# Mutations at the interface of a minibinder with a Bacteroidales lysozyme

The target was a lysozyme from Bacteroidales, possibly a single domain of the protein.

Target sequence: MTEAEAEALLRRDLMKRYALFRSYGKDALLLTVLSYNVGTSALLGYGKRPKSRLLRKLEAGDRDIYREYISYCHYRGRKVKSIERRRKMEFLLLYEK

Starting binder sequence: MLLFLIKIFGPKKAIRIFLNVLVEEKKKETGKSSKFSSKYLLSLAEPIVPVYIESFKEEGELF

Predicted structure:
């Protein structure tokens, strides 16, 4: 497998999920990447599951979402520093004010 | 998918590929030039490898 083939596979997989968040405009890719960790239902809500605070803030036009984004850093109910660092790096790369 | 690529290319190269894809897709999303140079992204790849490997152990591979 070449790097070009790997990029194509990553991009294809990413774009399938991206479609779910397209309406969030410039926040769509950031949310797409996060959804691999927390699942789409945790962000968008489903049935009785409410929409996340993160998405509610974005829909209200509130651009101060760093705290909400990096809070997705728990595994089995415990905060994990490596996951938090990953969230911070994703935010650095993908967030536009 | 990313953990699969780590097995094929090793962690440094796989993470570099992943970061490049994200930055390029962000450019398409915003229509703006990247605020990160290729040099900066390459310099990130090696130090972030342990962060991603450790986080995959906790989350499982989803991307």
């Amino acid at each position: 497998m070449t790097e070009a083939e790997a990029e194509a596979l990553l991009r294809r997989d990413l774009m399938k999920r991206y479609a779910l968040f397209r309406s969030y405009g410039k926040d769509a890719l950031l949310l797409t990447v996060l959804s691999y960790n927390v699942g789409t239902s945790a962000l968008l809500g489903y049935g009785k599951r409410p929409k996340s605070r993160l998405l509610r803030k974005l829909e209200a036009g509130d651009r101060d979402i760093y705290r909400e984004y990096i809070s997705y850093c728990h595994y089995r109910g415990r905060k994990v520093k490596s996951i938090e660092r990953r969230r911070k790096m994703e935010f650095l790369l993908l967030y536009e004010k | 998918m990313l953990l699969f690529l780590i097995k094929i290319f090793g962690p440094k190269k796989a993470i570099r590929i992943f970061l490049n894809v994200l930055v390029e897709e962000k450019k398409k999303e915003t229509g703006k030039s990247s605020k990160f140079s290729s040099k900066y992204l390459l310099s990130l790849a090696e130090p972030i490898v342990p962060v991603y490997i450790e986080s995959f152990k906790e989350e499982g591979e989803l991307f």

All structures and binding effects described here were computed, not measured, and however plausible they remain predictions.

## The second binder helix and the loops

The first variant changed binder Lys26 to Ile and Glu29 to Phe in the starting design, the initial reference. Lys26 had hydrogen-bonded to the backbone of target Lys26 and Leu94, and Glu29 to target Tyr18 and the backbone of Ala28 and Leu29. The modelled interface deteriorated sharply. Ile26 lay against target Leu14 and Leu29, and Phe29 against Met15 and Tyr18, but these nonpolar contacts apparently could not replace the hydrogen bonds.

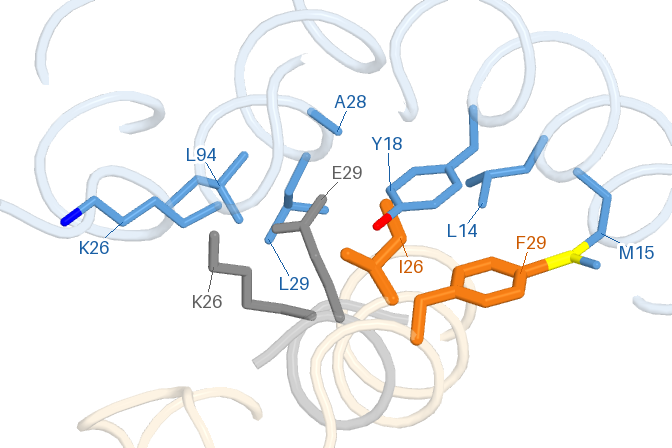
Binder Glu29 to Phe and Lys26 to Ile, with old side chains in gray, new ones in orange, and target residues including Tyr18, Leu29 and Leu94 in blue. In every panel, a dashed line is a polar contact in that particular model; only those that persist from model to model count as bonds in the text.

Next came Lys32 to Tyr and Glu61 to Lys, at binder loop positions that had no lasting contact with the target. This variant came out ahead in the prediction and became the reference. Tyr32 found no consistent partner either, and Lys61 only grazed target Asn37, so the contacts did not explain the gain.

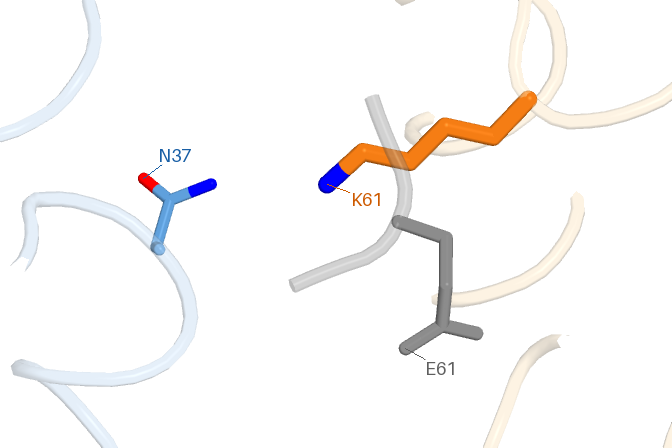
Binder Glu61 to Lys near target Asn37, with the earlier binder superposed on the new pose.

## The first two binder helices and the target's N-terminal helix

Binder Ile8, which had just reached target Met1, was changed to Leu. Predicted binding was essentially unchanged, and the mutation was not retained. Leu8 sat more fully against target Met1, but extra contact with a chain end probably counted for little.

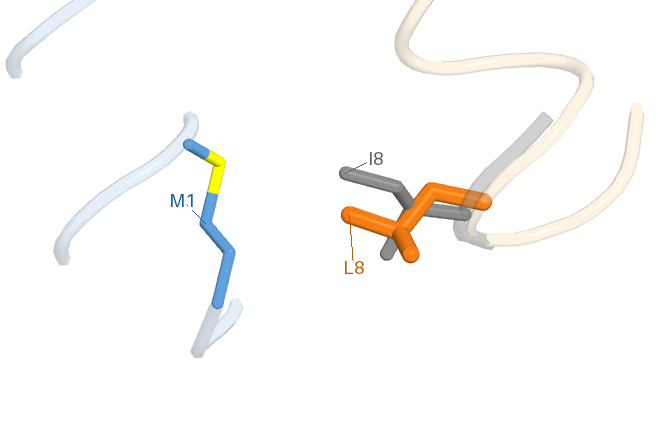
Binder Ile8 to Leu beside target Met1.

Another variant combined binder Val21 to Ala, Glu24 to Lys and Lys26 to Ser. On the target, Val21 had contacted Glu7 and Arg11, Glu24 had brushed Arg11, and Lys26 had touched Leu29 while bonding to the Leu94 backbone and forming a salt bridge with Glu96. The result was a much poorer predicted binder. Ala21 met target Leu10 and Lys24 paired with Glu7, but Ser26 kept only the Leu29 contact. The new salt bridge seemed insufficient to offset the shortened side chains.

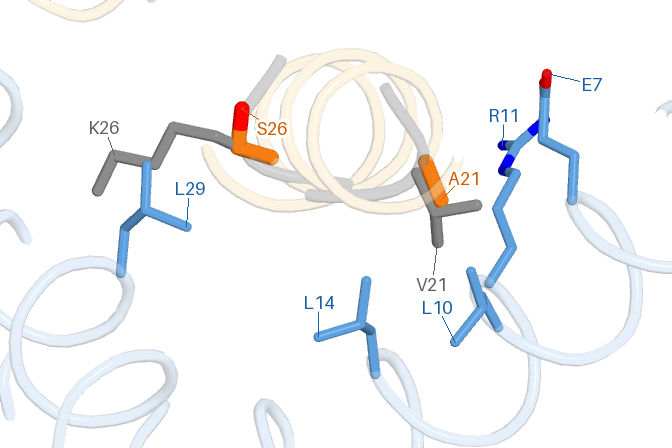
Binder Lys26 to Ser and Val21 to Ala among target Glu7, Leu10, Arg11, Leu14 and Leu29, with the earlier binder superposed.

Binder Phe18 to Met was then paired with Lys26 to Trp. Phe18 had rested on target Leu10, and the lysine had held its links to target Leu94 and Glu96. The pair was predicted to destabilize the complex severely. Met18 only skimmed target Leu10 and Leu14. Trp26 contacted target Lys26, Leu29 and Glu96 and bonded to the backbone of that lysine, but its neutral ring could not form a salt bridge. Lost charge pairing and looser packing may both have contributed.

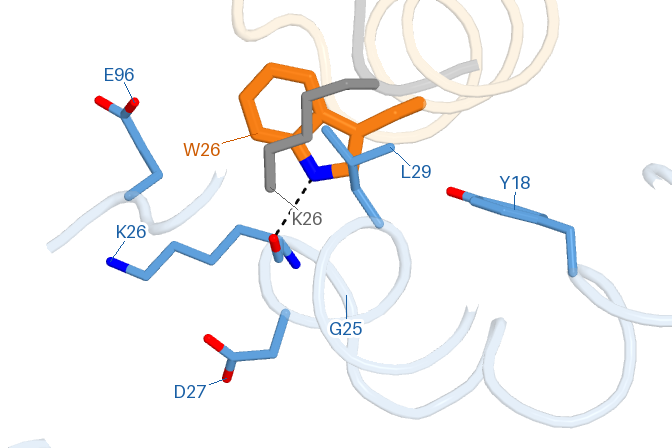
Binder Lys26 to Trp near target Lys26, Leu29 and Glu96, with the earlier binder superposed.

Binder Glu25 to Val replaced a residue that had formed a salt bridge with target Arg11 and lain against Met15 and Leu29. The modelled interface improved, and this variant became the reference. Val25 contacted target Leu14 as well as Met15 and Leu29. A compact hydrophobic side chain probably suited this patch better than a carboxylate, which is costly to remove from water even when it has a charged partner.

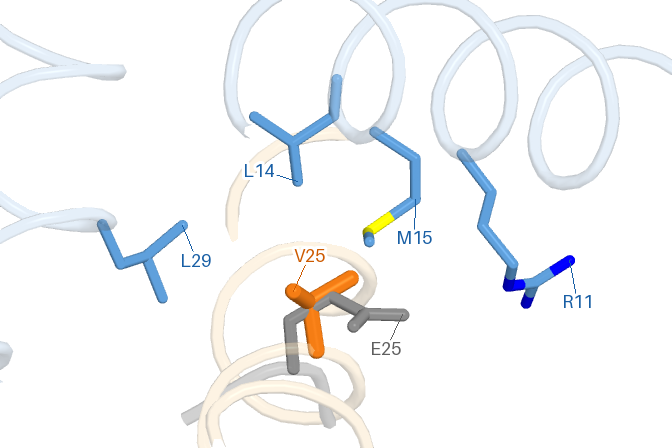
Binder Glu25 to Val among target Arg11, Leu14, Met15 and Leu29.

The following variant carried Ile17 to Met and Val21 to Leu in the binder's second helix, with Ile48 to Met in its third. On the target, Ile17 had touched Glu3 and Glu7; Val21 had touched Glu7, Leu10 and Arg11; and Ile48 had touched Met89 and Leu93. Together the mutations were expected to enhance affinity, and all were carried into the new reference. Met17 lay against target Ala6 and Glu7, Leu21 exchanged Glu7 for Leu14, and Met48 added Glu90. Binder Phe18 also reached target Tyr36. Longer side chains without a branch next to the backbone may have fitted the surface more closely, although no single mutation could be credited.

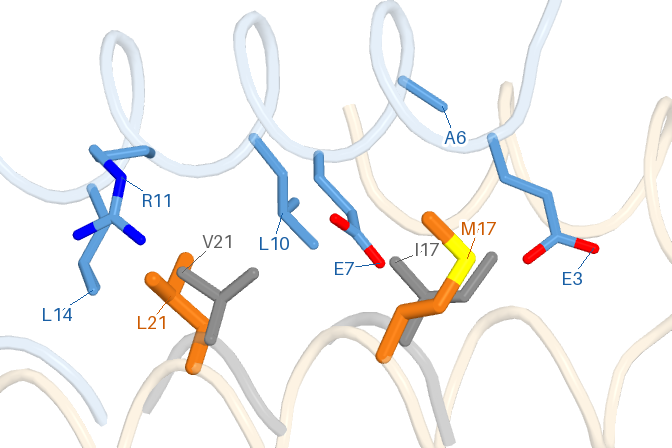
Binder Val21 to Leu and Ile17 to Met along target Glu3, Ala6, Glu7, Leu10, Arg11 and Leu14.

## The third binder helix at target Arg85 and Arg86

Binder Glu59 was changed to Gln. The glutamate had formed a salt bridge with target Arg86, a hydrogen bond with Asn37 and a backbone hydrogen bond with Tyr75, while lying against Tyr75 and Ile83. The variant came out level in the prediction and was set aside. Gln59 kept the Tyr75 and Ile83 interactions but lost those with Arg86 and Asn37, suggesting that the lost links gave little net benefit.

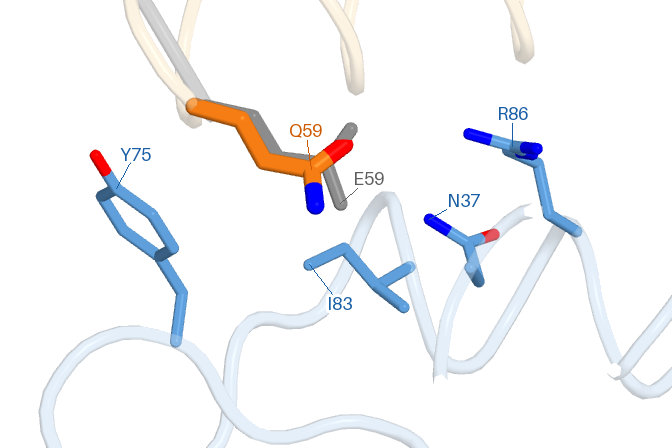
Binder Glu59 to Gln among target Asn37, Tyr75, Ile83 and Arg86.

Binder Glu54 to Gln neutralized a residue that had touched target Ser82 and paired with Arg85. Expected affinity hardly moved, and Glu54 stayed. Gln54 retained the Ser82 contact without the salt bridge. Water competes strongly for charged groups at a protein surface, which may be why this pair was dispensable.

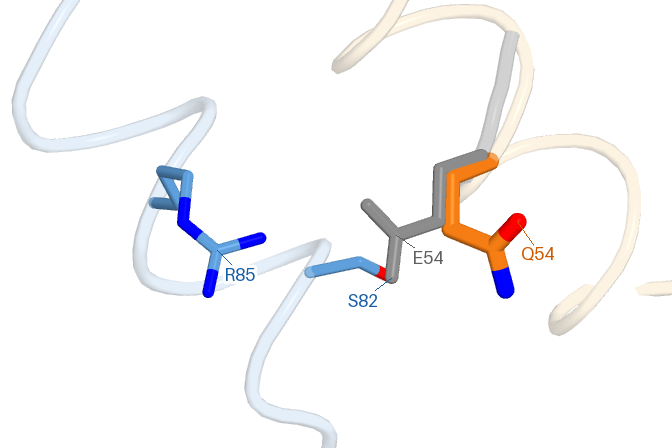
Binder Glu54 to Gln beside target Ser82 and Arg85.

## The nonpolar surfaces at target Leu10 and Leu93

Binder Leu5 to Tyr was combined with Ala45 to Trp. Leu5 had rested on target Ala6 and Leu10, and Ala45 on Leu93. This variant fell far behind in the prediction. Tyr5 kept the same partners and Trp45 reached both Leu93 and Leu94, but binder Met1 lost target Leu9, binder Leu21 lost target Leu14, and binder Ser34 lost its hydrogen bond to target Glu96. One or both bulky rings may have displaced the surrounding interface.

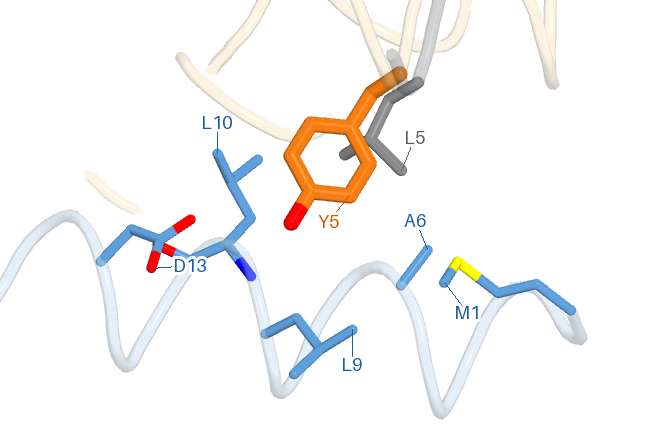
Binder Leu5 to Tyr near target Ala6, Leu9, Leu10 and Asp13.

Binder Leu41, another neighbor of target Leu93, was changed to Ser. The mutation was expected to reduce affinity. Ser41 made only marginal contact with Leu93, while binder Ala45 and Pro47 parted from target Leu93 and Met89, respectively, and the Ser34 hydrogen bond disappeared. The leucine probably helped seat this stretch of helix on a hydrophobic surface that a small polar residue could not cover.

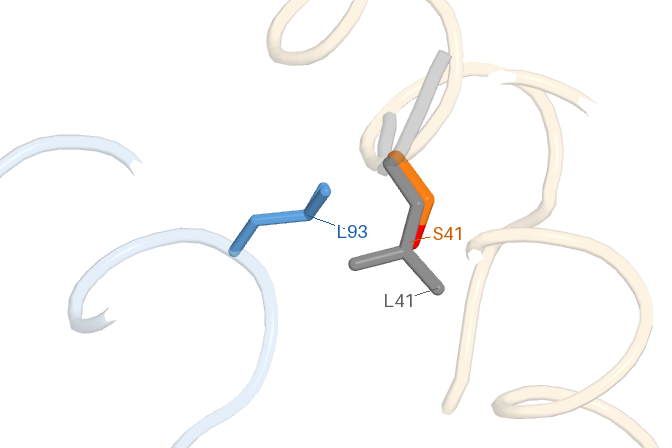
Binder Leu41 to Ser beside target Leu93.

## The polar margins of the interface

Binder Glu54 to Gln and Glu59 to Gln were next combined with Glu58 to Asp. Glu54 and Glu59 had paired with target Arg85 and Arg86, and Glu58 had touched Val80 and hydrogen-bonded to Ser82. The modelled interface was about as good as before, and the reference stood. Asp58 preserved the contacts of Glu58, whereas both salt bridges were absent, so they appeared dispensable even together.

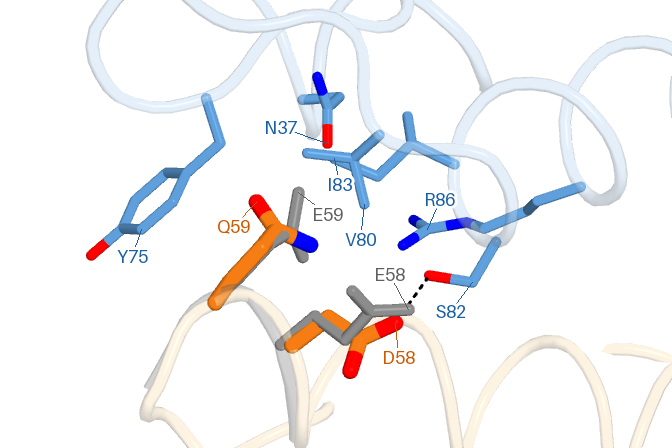
Binder Glu59 to Gln and Glu58 to Asp near target Tyr75, Val80, Ser82, Ile83 and Arg86.

Ser33 to Arg altered a binder loop residue that had lightly touched target Glu96. It made no appreciable difference to predicted binding and was not kept. Arg33 found no stable partner, and binder Ser34 lost its bond to Glu96. Placing a positive charge near that glutamate was evidently not enough to create a salt bridge.

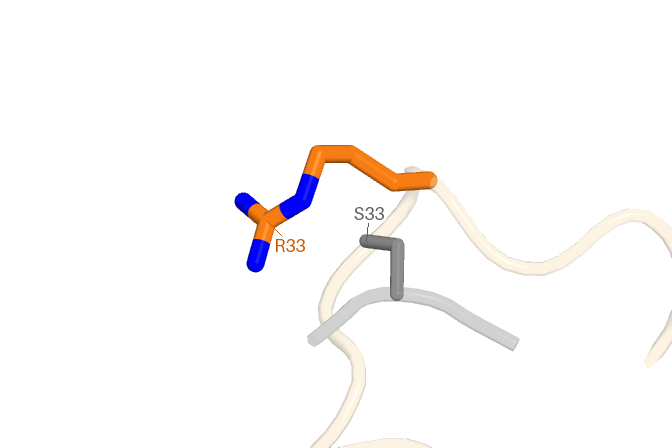
Binder Ser33 to Arg, with the earlier binder superposed and no target residue near enough to be drawn.

Binder Phe4 to Tyr was tested with Leu41 to Ser and Glu59 to Gln. Phe4 had lain against target Met1, Leu41 against Leu93, and Glu59 among Asn37, Tyr75, Ile83 and Arg86. The combination was a poorer predicted binder. Tyr4 scarcely reached target Met1, Ser41 had no persistent contact, and Gln59 again kept Tyr75 and Ile83. Given the earlier single mutations, the loss of Leu41 was the likeliest cause, although the effect of Tyr4 was not isolated.

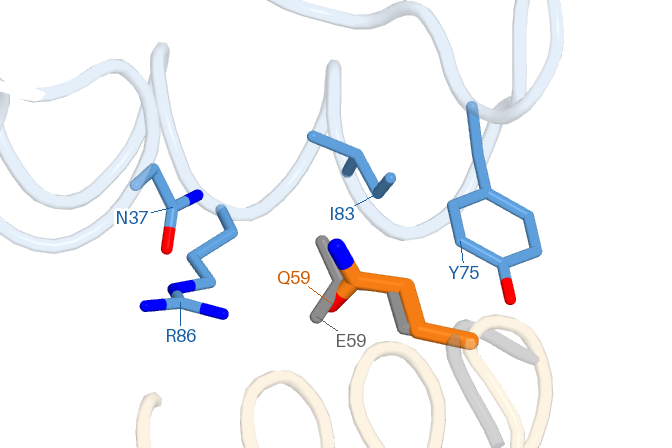
Binder Glu59 to Gln in the combined variant, with target Asn37, Tyr75, Ile83 and Arg86.

Binder Glu59, with those same partners, was then changed to Asn alone. The modelled interface deteriorated. Like glutamine, Asn59 kept target Tyr75 and gave up Asn37 and Arg86, but it also lost Ile83. Because glutamine had been tolerated, the comparison suggested that length, and with it the reach to Ile83, mattered more here than charge.

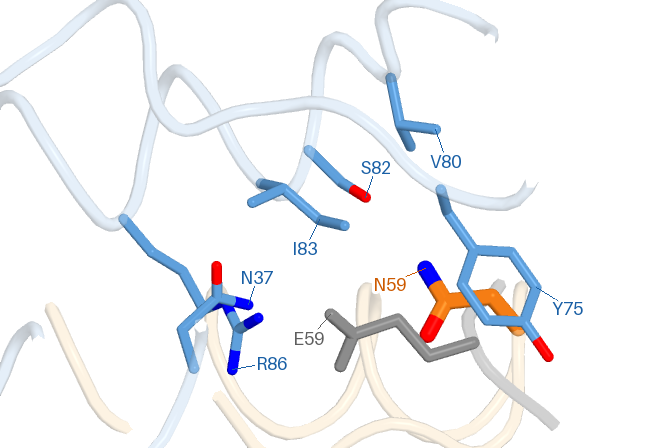
Binder Glu59 to Asn near target Asn37, Tyr75, Ile83 and Arg86.

## The hydrophobic contacts of the second and third binder helices

A further variant changed binder Leu21 to Phe, Val25 to Leu and Lys26 to Gly. On the target, Leu21 had contacted Leu10, Arg11 and Leu14; Val25 had contacted Leu14, Met15 and Leu29; and Lys26 had held Leu94 and Glu96. These mutations were predicted to destabilize the complex greatly. Phe21 lost Leu10, Leu25 traded Leu14 for Tyr18, and Gly26 only grazed Leu29. The larger residues may have fitted poorly, while glycine removed the lysine's polar links and may have weakened the helix. Their effects could not be separated.

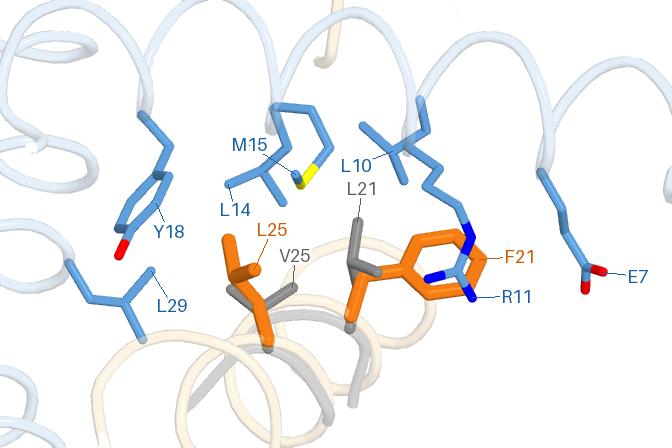
Binder Val25 to Leu and Leu21 to Phe among target Leu10, Arg11, Leu14, Met15, Tyr18 and Leu29.

Binder Leu44, which had sat against target Leu92 and Leu93, was changed to Ile. The variant was a comparable predicted binder, and Leu44 was kept. Ile44 contacted the same leucines, suggesting that either branching pattern could cover this patch.

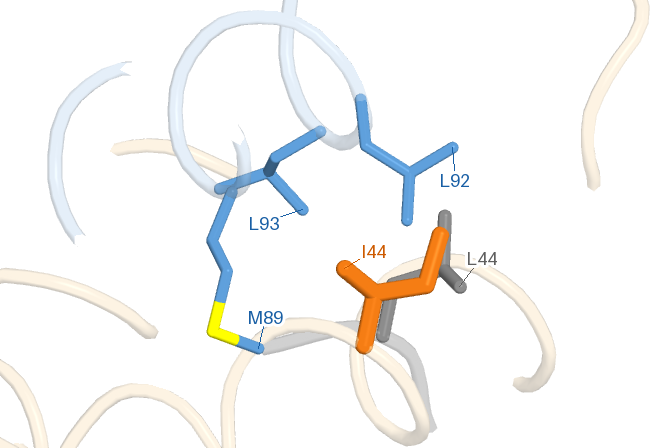
Binder Leu44 to Ile near target Met89, Leu92 and Leu93.

## The interface as a whole

The best design carried Ile17 to Met, Val21 to Leu, Glu25 to Val, Lys32 to Tyr, Ile48 to Met and Glu61 to Lys. It was a far better predicted binder than the starting design, and its interface was modelled with confidence.

Final binder sequence: MLLFLIKIFGPKKAIRMFLNLLVEVKKKETGYSSKFSSKYLLSLAEPMVPVYIESFKEEGKLF

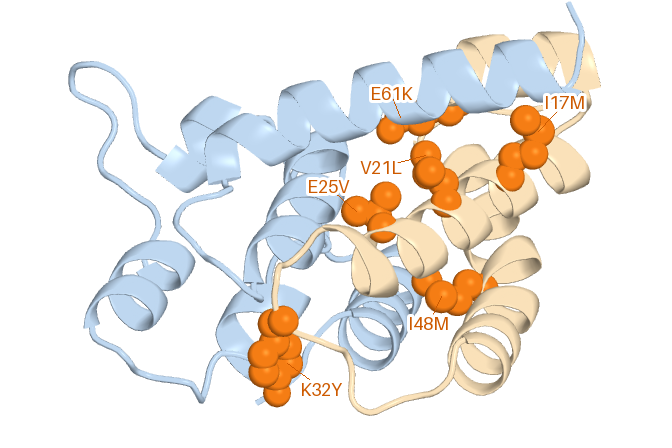
The whole final complex, with the target in pale blue, the binder in pale orange and side chains that differ from the start as orange spheres.

The predictions favored medium-sized nonpolar side chains over two target surfaces. Target Leu10, Leu14, Met15 and Leu29 were covered by binder Leu21 and Val25, alongside Phe18 and Leu22, with valine in place of glutamate at position 25 the only gain traced to a single mutation. Target Met89, Leu92 and Leu93 were covered by binder Leu41, Met48 and either Leu or Ile at position 44. Serine at position 41 was disfavored, as was the joint introduction of large aromatic residues at positions 5 and 45.

Among the binder's polar residues, the predictions favored keeping Lys26 against the target's Leu94 backbone and Glu96. Every variant that replaced it fell far behind, although each also carried other mutations. At position 59 they favored the length of Glu or Gln over the shorter Asn, while the salt bridges to target Arg85 and Arg86 could be given up at little predicted cost.